Designing a nanobody against a KOW domain-containing protein

An exposed leucine sits on a strand of the target, the KOW domain-containing protein from Mixia osmundae. With nearby valines, an alanine and a glycine, it forms a nonpolar patch bordered by charged side chains.

Target sequence: MGRVAASSSRTQRAAHFGAPSSERRERMAATLSKELRGQHSARSIPIRKDDEVLIVRGKNAGKEGKVIACYRKKYVIHIERIVREKVNGASVPIGIHPSNVVITKLKLDKDRTAILARKAAGKRAKAETMKVD

Starting nanobody (VHH) sequence: QVQLQESGGGLVQAGGSLRLSCAASGTISSFDYMGWYRQAPGKERELVAGILDDDFTFYADSVKSRFTISRDNAKNTVYLQMNSLKPEDTAVYYCAAKYFSEDRTDYWGQGTQVTVSS

Residues are numbered sequentially along each chain, not by an antibody scheme. Every structure and binding outcome described here is a computed prediction, not a measurement.

At the start, binder residues L47, F56, F58 and F100 cover the patch. Binder D53 rests against target K34, and binder D54 forms a salt bridge with target R37.

What happens with Y33R+Y99S, in CDR1 and CDR3? Predicted affinity is much lower than for the starting design. Binder Y33 only grazes target L54, G62 and E64, and binder Y99 has no stable contact, yet the variant cannot be placed reliably. A charge beside the nonpolar patch may be costly, but the swaps cannot be judged separately.

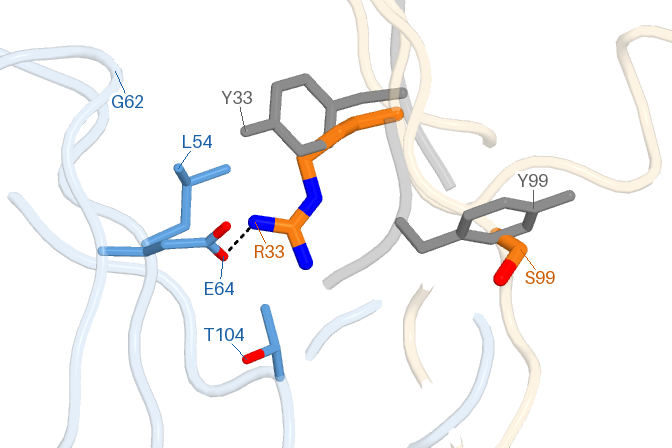
Y33R+Y99S near target L54, G62 and E64, with old side chains gray, new ones orange and target residues blue. In every panel, a dashed line is a polar contact in that particular model; the text follows the consensus of the predictions, so the two can differ.

And Y33R+K98R, in the same loops? This too comes out far behind in the prediction, with no dependable binding pose. Binder K98 originally just brushes target E64. The shared swap casts suspicion on Y33R, although it is not tested alone.

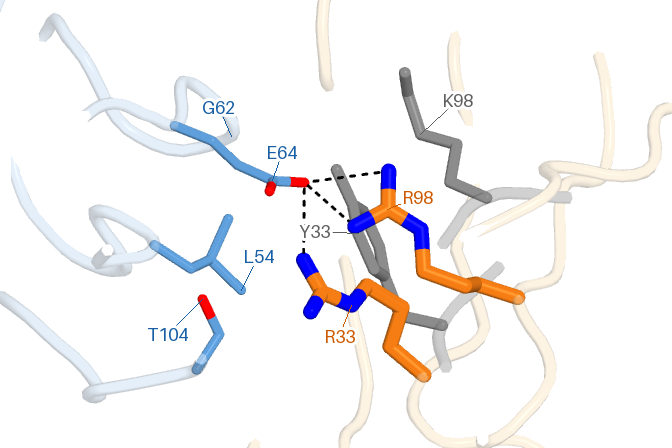
Y33R+K98R beside target L54, G62 and E64.

How does F58I fare in CDR2? Its predicted affinity is far lower. Binder F58 lies against target L54 and V56, and with isoleucine the docking becomes uncertain. A branched side chain probably cannot cover this surface as a flat ring does.

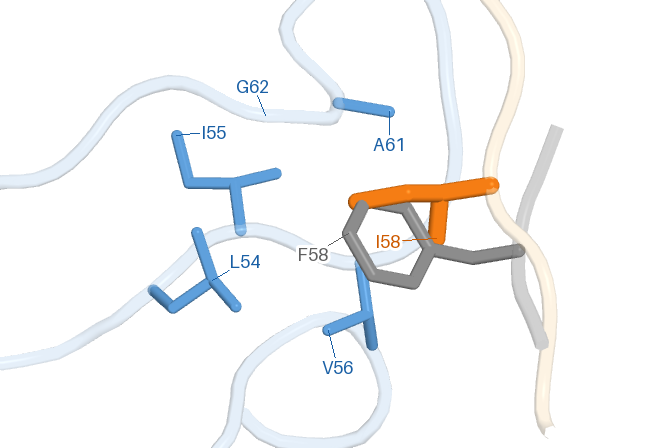
F58I with target L54, V56 and A61.

What does F56P do in the same loop? The variant comes out behind in the prediction. Binder F56 leans on target V56, while the proline version finds no convincing placement. Proline removes the ring and constrains the backbone, and either could matter.

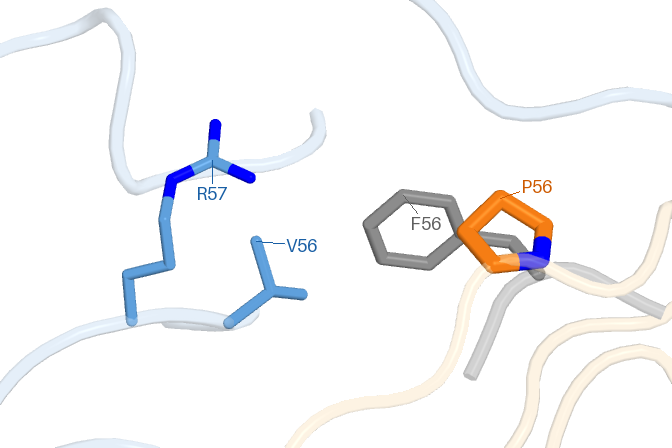
F56P next to target V56 and R57.

What about alanine in CDR2, as F58A? Predicted affinity is much lower, and the starting design remains the best design so far. No reliable pose emerges, plausibly because a methyl group leaves a gap where the ring meets target L54 and V56.

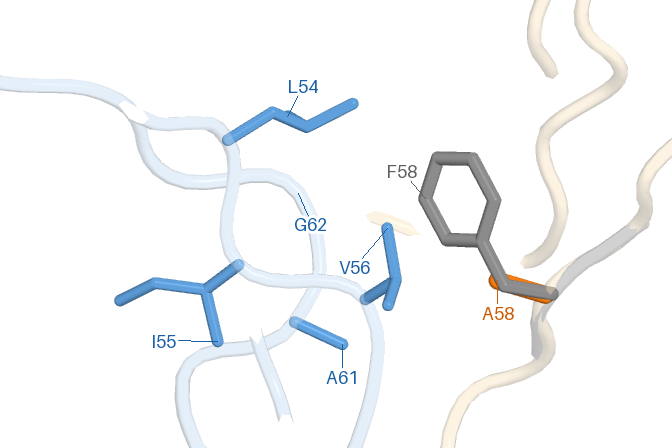
F58A overlaid on the earlier pose, by target L54 and V56.

What follows from D32H in CDR1? Predicted affinity is higher, making this the best design so far. Binder D32 holds a negative charge near E35 on a target helix, whereas histidine hydrogen-bonds to that glutamate. Trading repulsion for attraction likely explains the gain, even though binder D106 now sits near the similarly charged target E64. D32H is carried forward.

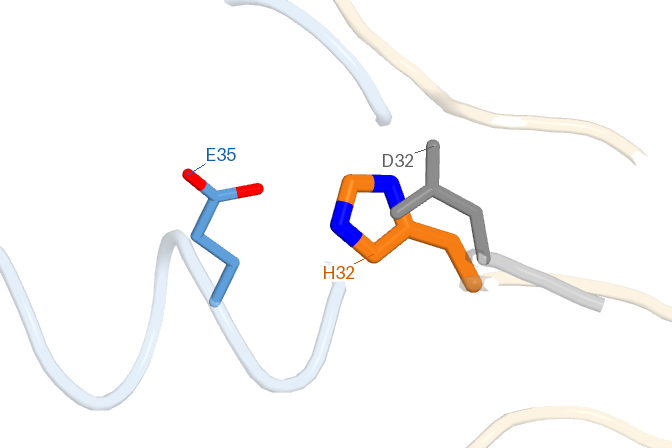
D32H beside target E35.

Does adding a hydroxyl in CDR2, with F58Y, matter? Yes, the variant falls far behind the D32H design in the prediction. Binder F58 now rests on target V56 and A61, and tyrosine leaves the complex poorly defined. Its hydroxyl may lack room or a hydrogen-bond partner on this nonpolar surface.

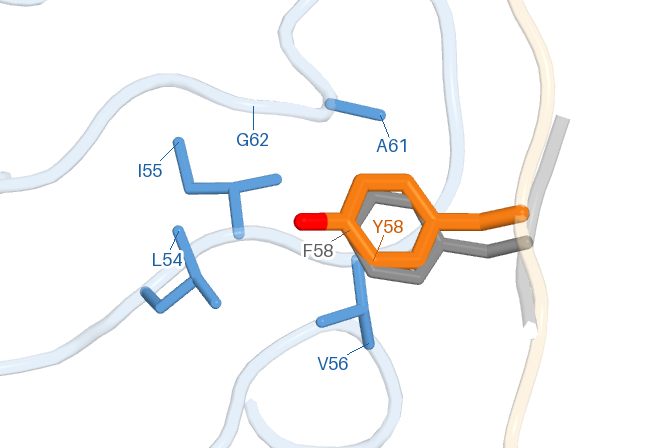
F58Y with target V56, A61 and G62.

How about D54N+R104V, in CDR2 and CDR3? Predicted affinity is far lower. Binder D54 touches target K34 and pairs with R37, while binder R104 forms salt bridges to target E52 and E64. With both charges removed, no trustworthy pose remains. Lost charge pairing is a likely cause, though either swap could dominate.

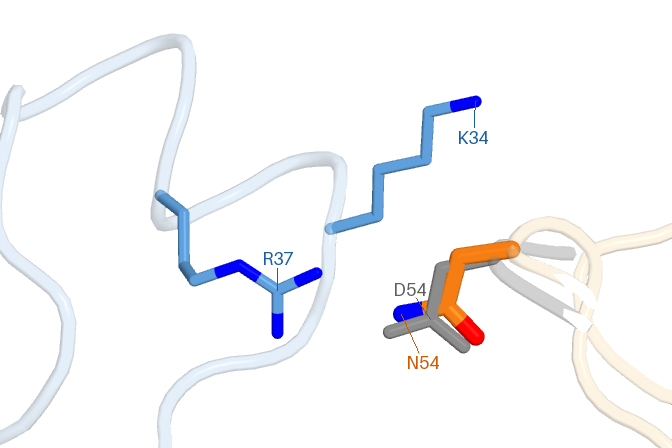
D54N overlaid on the earlier pose, near target K34 and R37.

What comes of F58H+F100R, also in CDR2 and CDR3? The pair comes out far behind in the prediction. Binder F58 covers target V56 and A61, and binder F100 lies against target T104, but the variant has no settled placement. Both replacements are more polar, which probably suits these packing roles poorly.

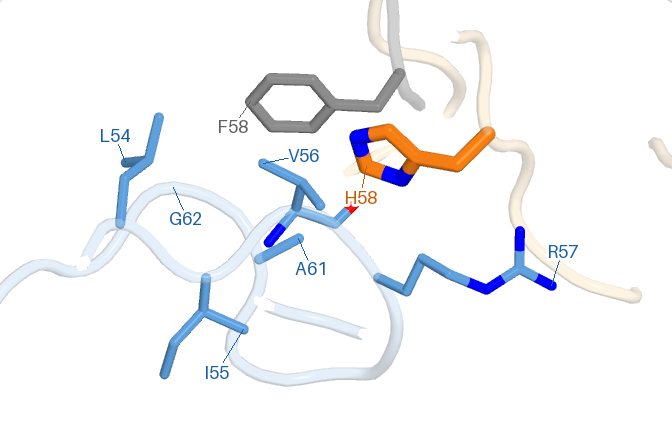
F58H among target L54, V56 and A61.

What is the effect of Y99N+S101R in CDR3? It comes out ahead in the prediction, and both swaps join D32H in the best design so far. Binder S101 has no lasting contact, but the longer, positive arginine lies along target E35 and forms a salt bridge with it. Binder position 99 holds no steady contact before or after, so S101R is the likelier contributor, though this pair does not isolate it.

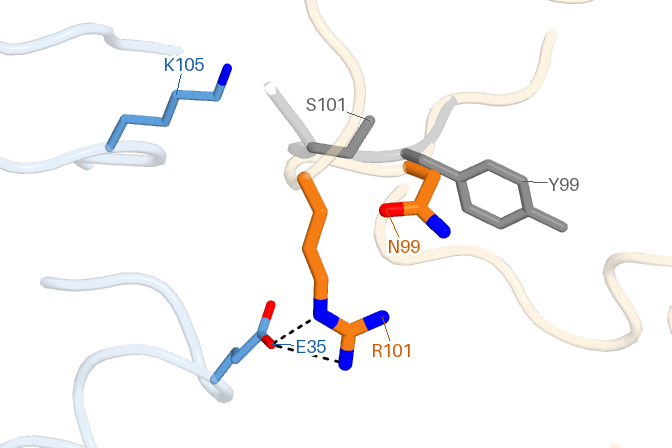
Y99N+S101R with target E35 and K105.

Where does F58L in CDR2 stand? Its predicted affinity is lower than that of the best design so far. Like phenylalanine, leucine sits on target V56 and A61, but the interface shifts. Binder Y37 loses its hydrogen bond to the backbone of target G62, and binder D103 its salt bridge to target K105. Meanwhile binder F56 reaches target R57, and binder R104 pairs with target E52 and E64. Leucine seems an imperfect match for the ring's shape.

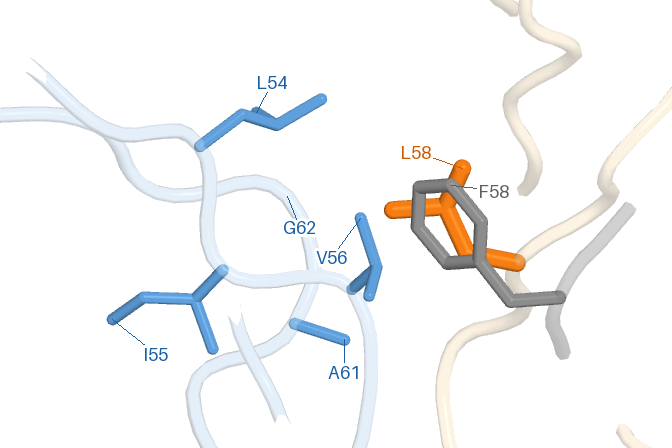
F58L against target V56, A61 and G62.

How does D53V+F100L, in CDR2 and CDR3, turn out? It lands far behind in the prediction. Beforehand, binder D53 touches target K34, and binder F100 covers target S33 and T104; afterward the pose is uncertain. Removing an acid beside a lysine, losing the ring, or both could be responsible.

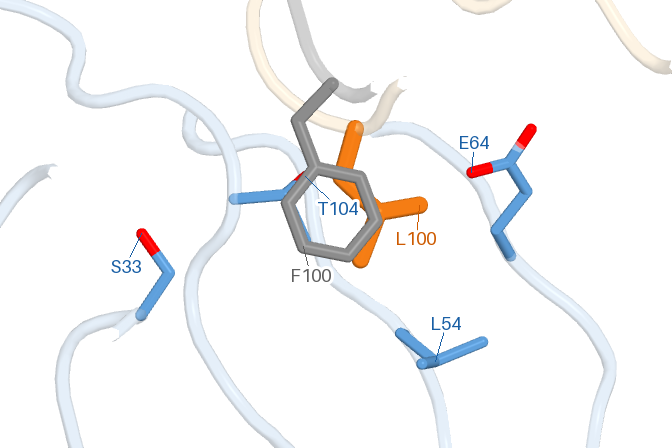
F100L overlaid on the earlier pose, by target S33, L54 and T104.

What does D103Q change in CDR3? Predicted affinity is about the same, and the swap is not kept. Binder D103 forms a salt bridge with target K105 but also lies near the negative target E52. Glutamine hydrogen-bonds to K105 instead, and binder F58 gains contact with target G62. Weaker attraction and relieved repulsion may cancel.

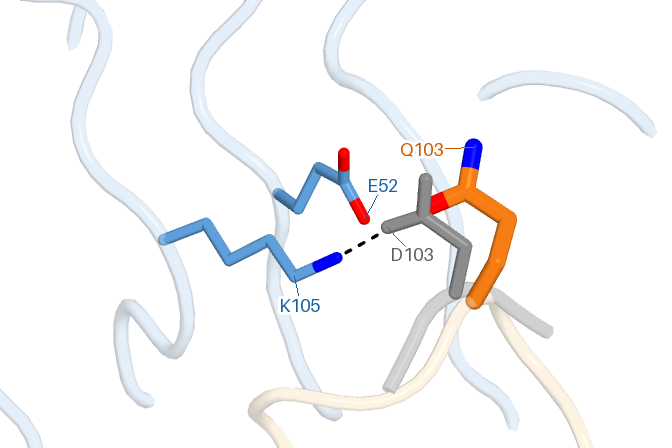
D103Q near target E52 and K105.

And L52W+K98R, in CDR2 and CDR3? Here predicted affinity is much lower. Binder L52 lightly touches target L54 and V102, and binder K98 by now forms a salt bridge with target E64. The variant cannot be docked with confidence. Tryptophan may crowd the patch, or arginine may fit the bridge poorly; K98R also appears in an earlier unfavorable pair, but never alone.

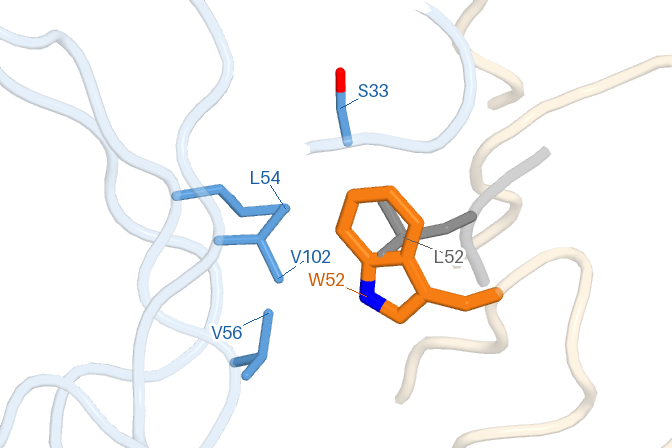
L52W with target S33, L54, V56 and V102.

What happens with R101Y in CDR3? The variant comes out behind in the prediction. Binder R101's salt bridge to target E35 disappears, and tyrosine only skims target E35 and K105. Binder D103 also loses its pairing with K105, while binder F58 gains contact with target L54. This supports the inference that a positive side chain suits E35.

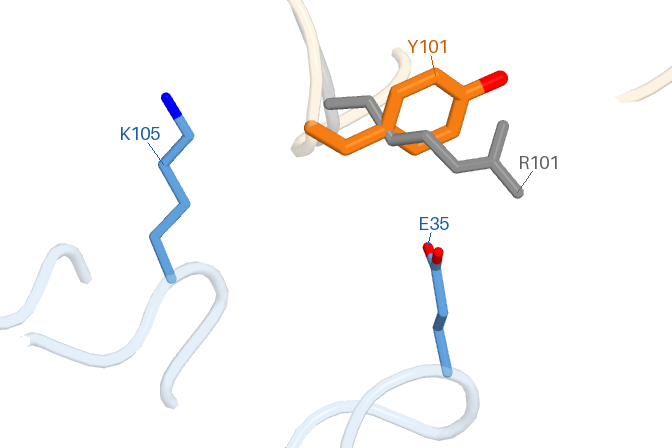
R101Y beside target E35 and K105.

How does proline fare in CDR3, as D103P? The prediction is essentially level, so the best design so far stands. Proline rests against target E52, giving up both the aspartate's repulsion from that residue and its salt bridge to target K105. As with glutamine, the bridge appears dispensable.

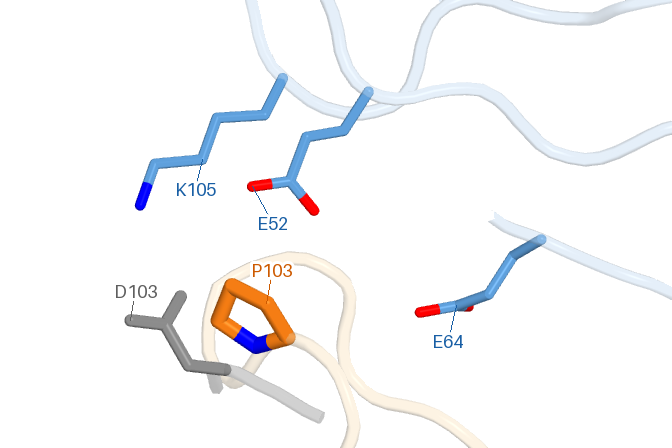
D103P with target E52, E64 and K105.

What does D106F do in CDR3? Predicted affinity is higher, and the swap is kept. Binder D106 puts a negative charge near target E64, whereas phenylalanine packs against that side chain. Binder Y37 settles onto target G62, and binder R104 gains a salt bridge to target E52 and a hydrogen bond to the backbone of target T104, although binder D103 loses its bridge to target K105. Less repulsion and added packing probably account for the gain.

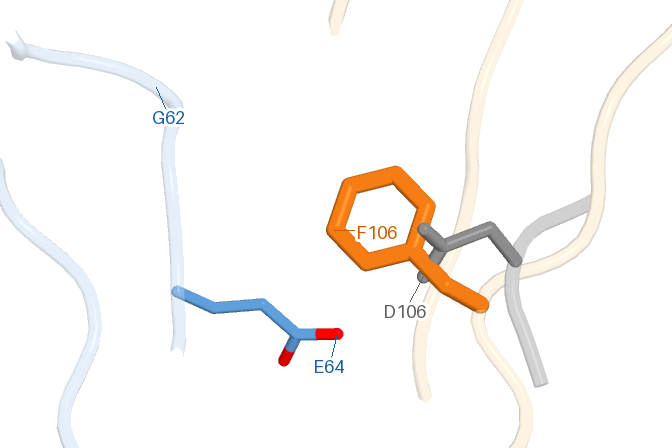
D106F near target G62 and E64.

The best design overall carries D32H+Y99N+S101R+D106F. It comes out far ahead of the start in the prediction, with a confidently modelled interface.

Final sequence: QVQLQESGGGLVQAGGSLRLSCAASGTISSFHYMGWYRQAPGKERELVAGILDDDFTFYADSVKSRFTISRDNAKNTVYLQMNSLKPEDTAVYYCAAKNFREDRTFYWGQGTQVTVSS

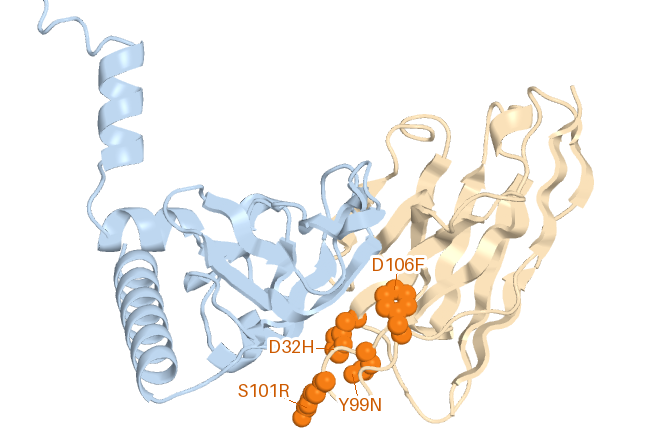
The final complex, with the target pale blue, the binder pale orange and side chains that differ from the start as orange spheres.

So what does this target want from a binder? The predictions favor nonpolar cover for target L54, V56, A61 and G62, supplied by binder Y33, Y37, L47, F56 and F58. Phenylalanine at 58 has the clearest support, since smaller, branched and more polar replacements all fall behind. Binder F100 covers target S33 and T104, though its importance is inferred only from paired swaps.

Around the patch, the predictions favor complementary charges: binder R101 at target E35 and, on evidence from paired swaps, binder D54, K98 and R104 at target R37, E64 and E52 respectively. They prefer histidine at binder position 32 and phenylalanine at 106, while 103 tolerates glutamine or proline. They argue against acids facing target E35 or E64, against proline at binder position 56 and, less certainly, against arginine at 33 or 98 and tryptophan at 52.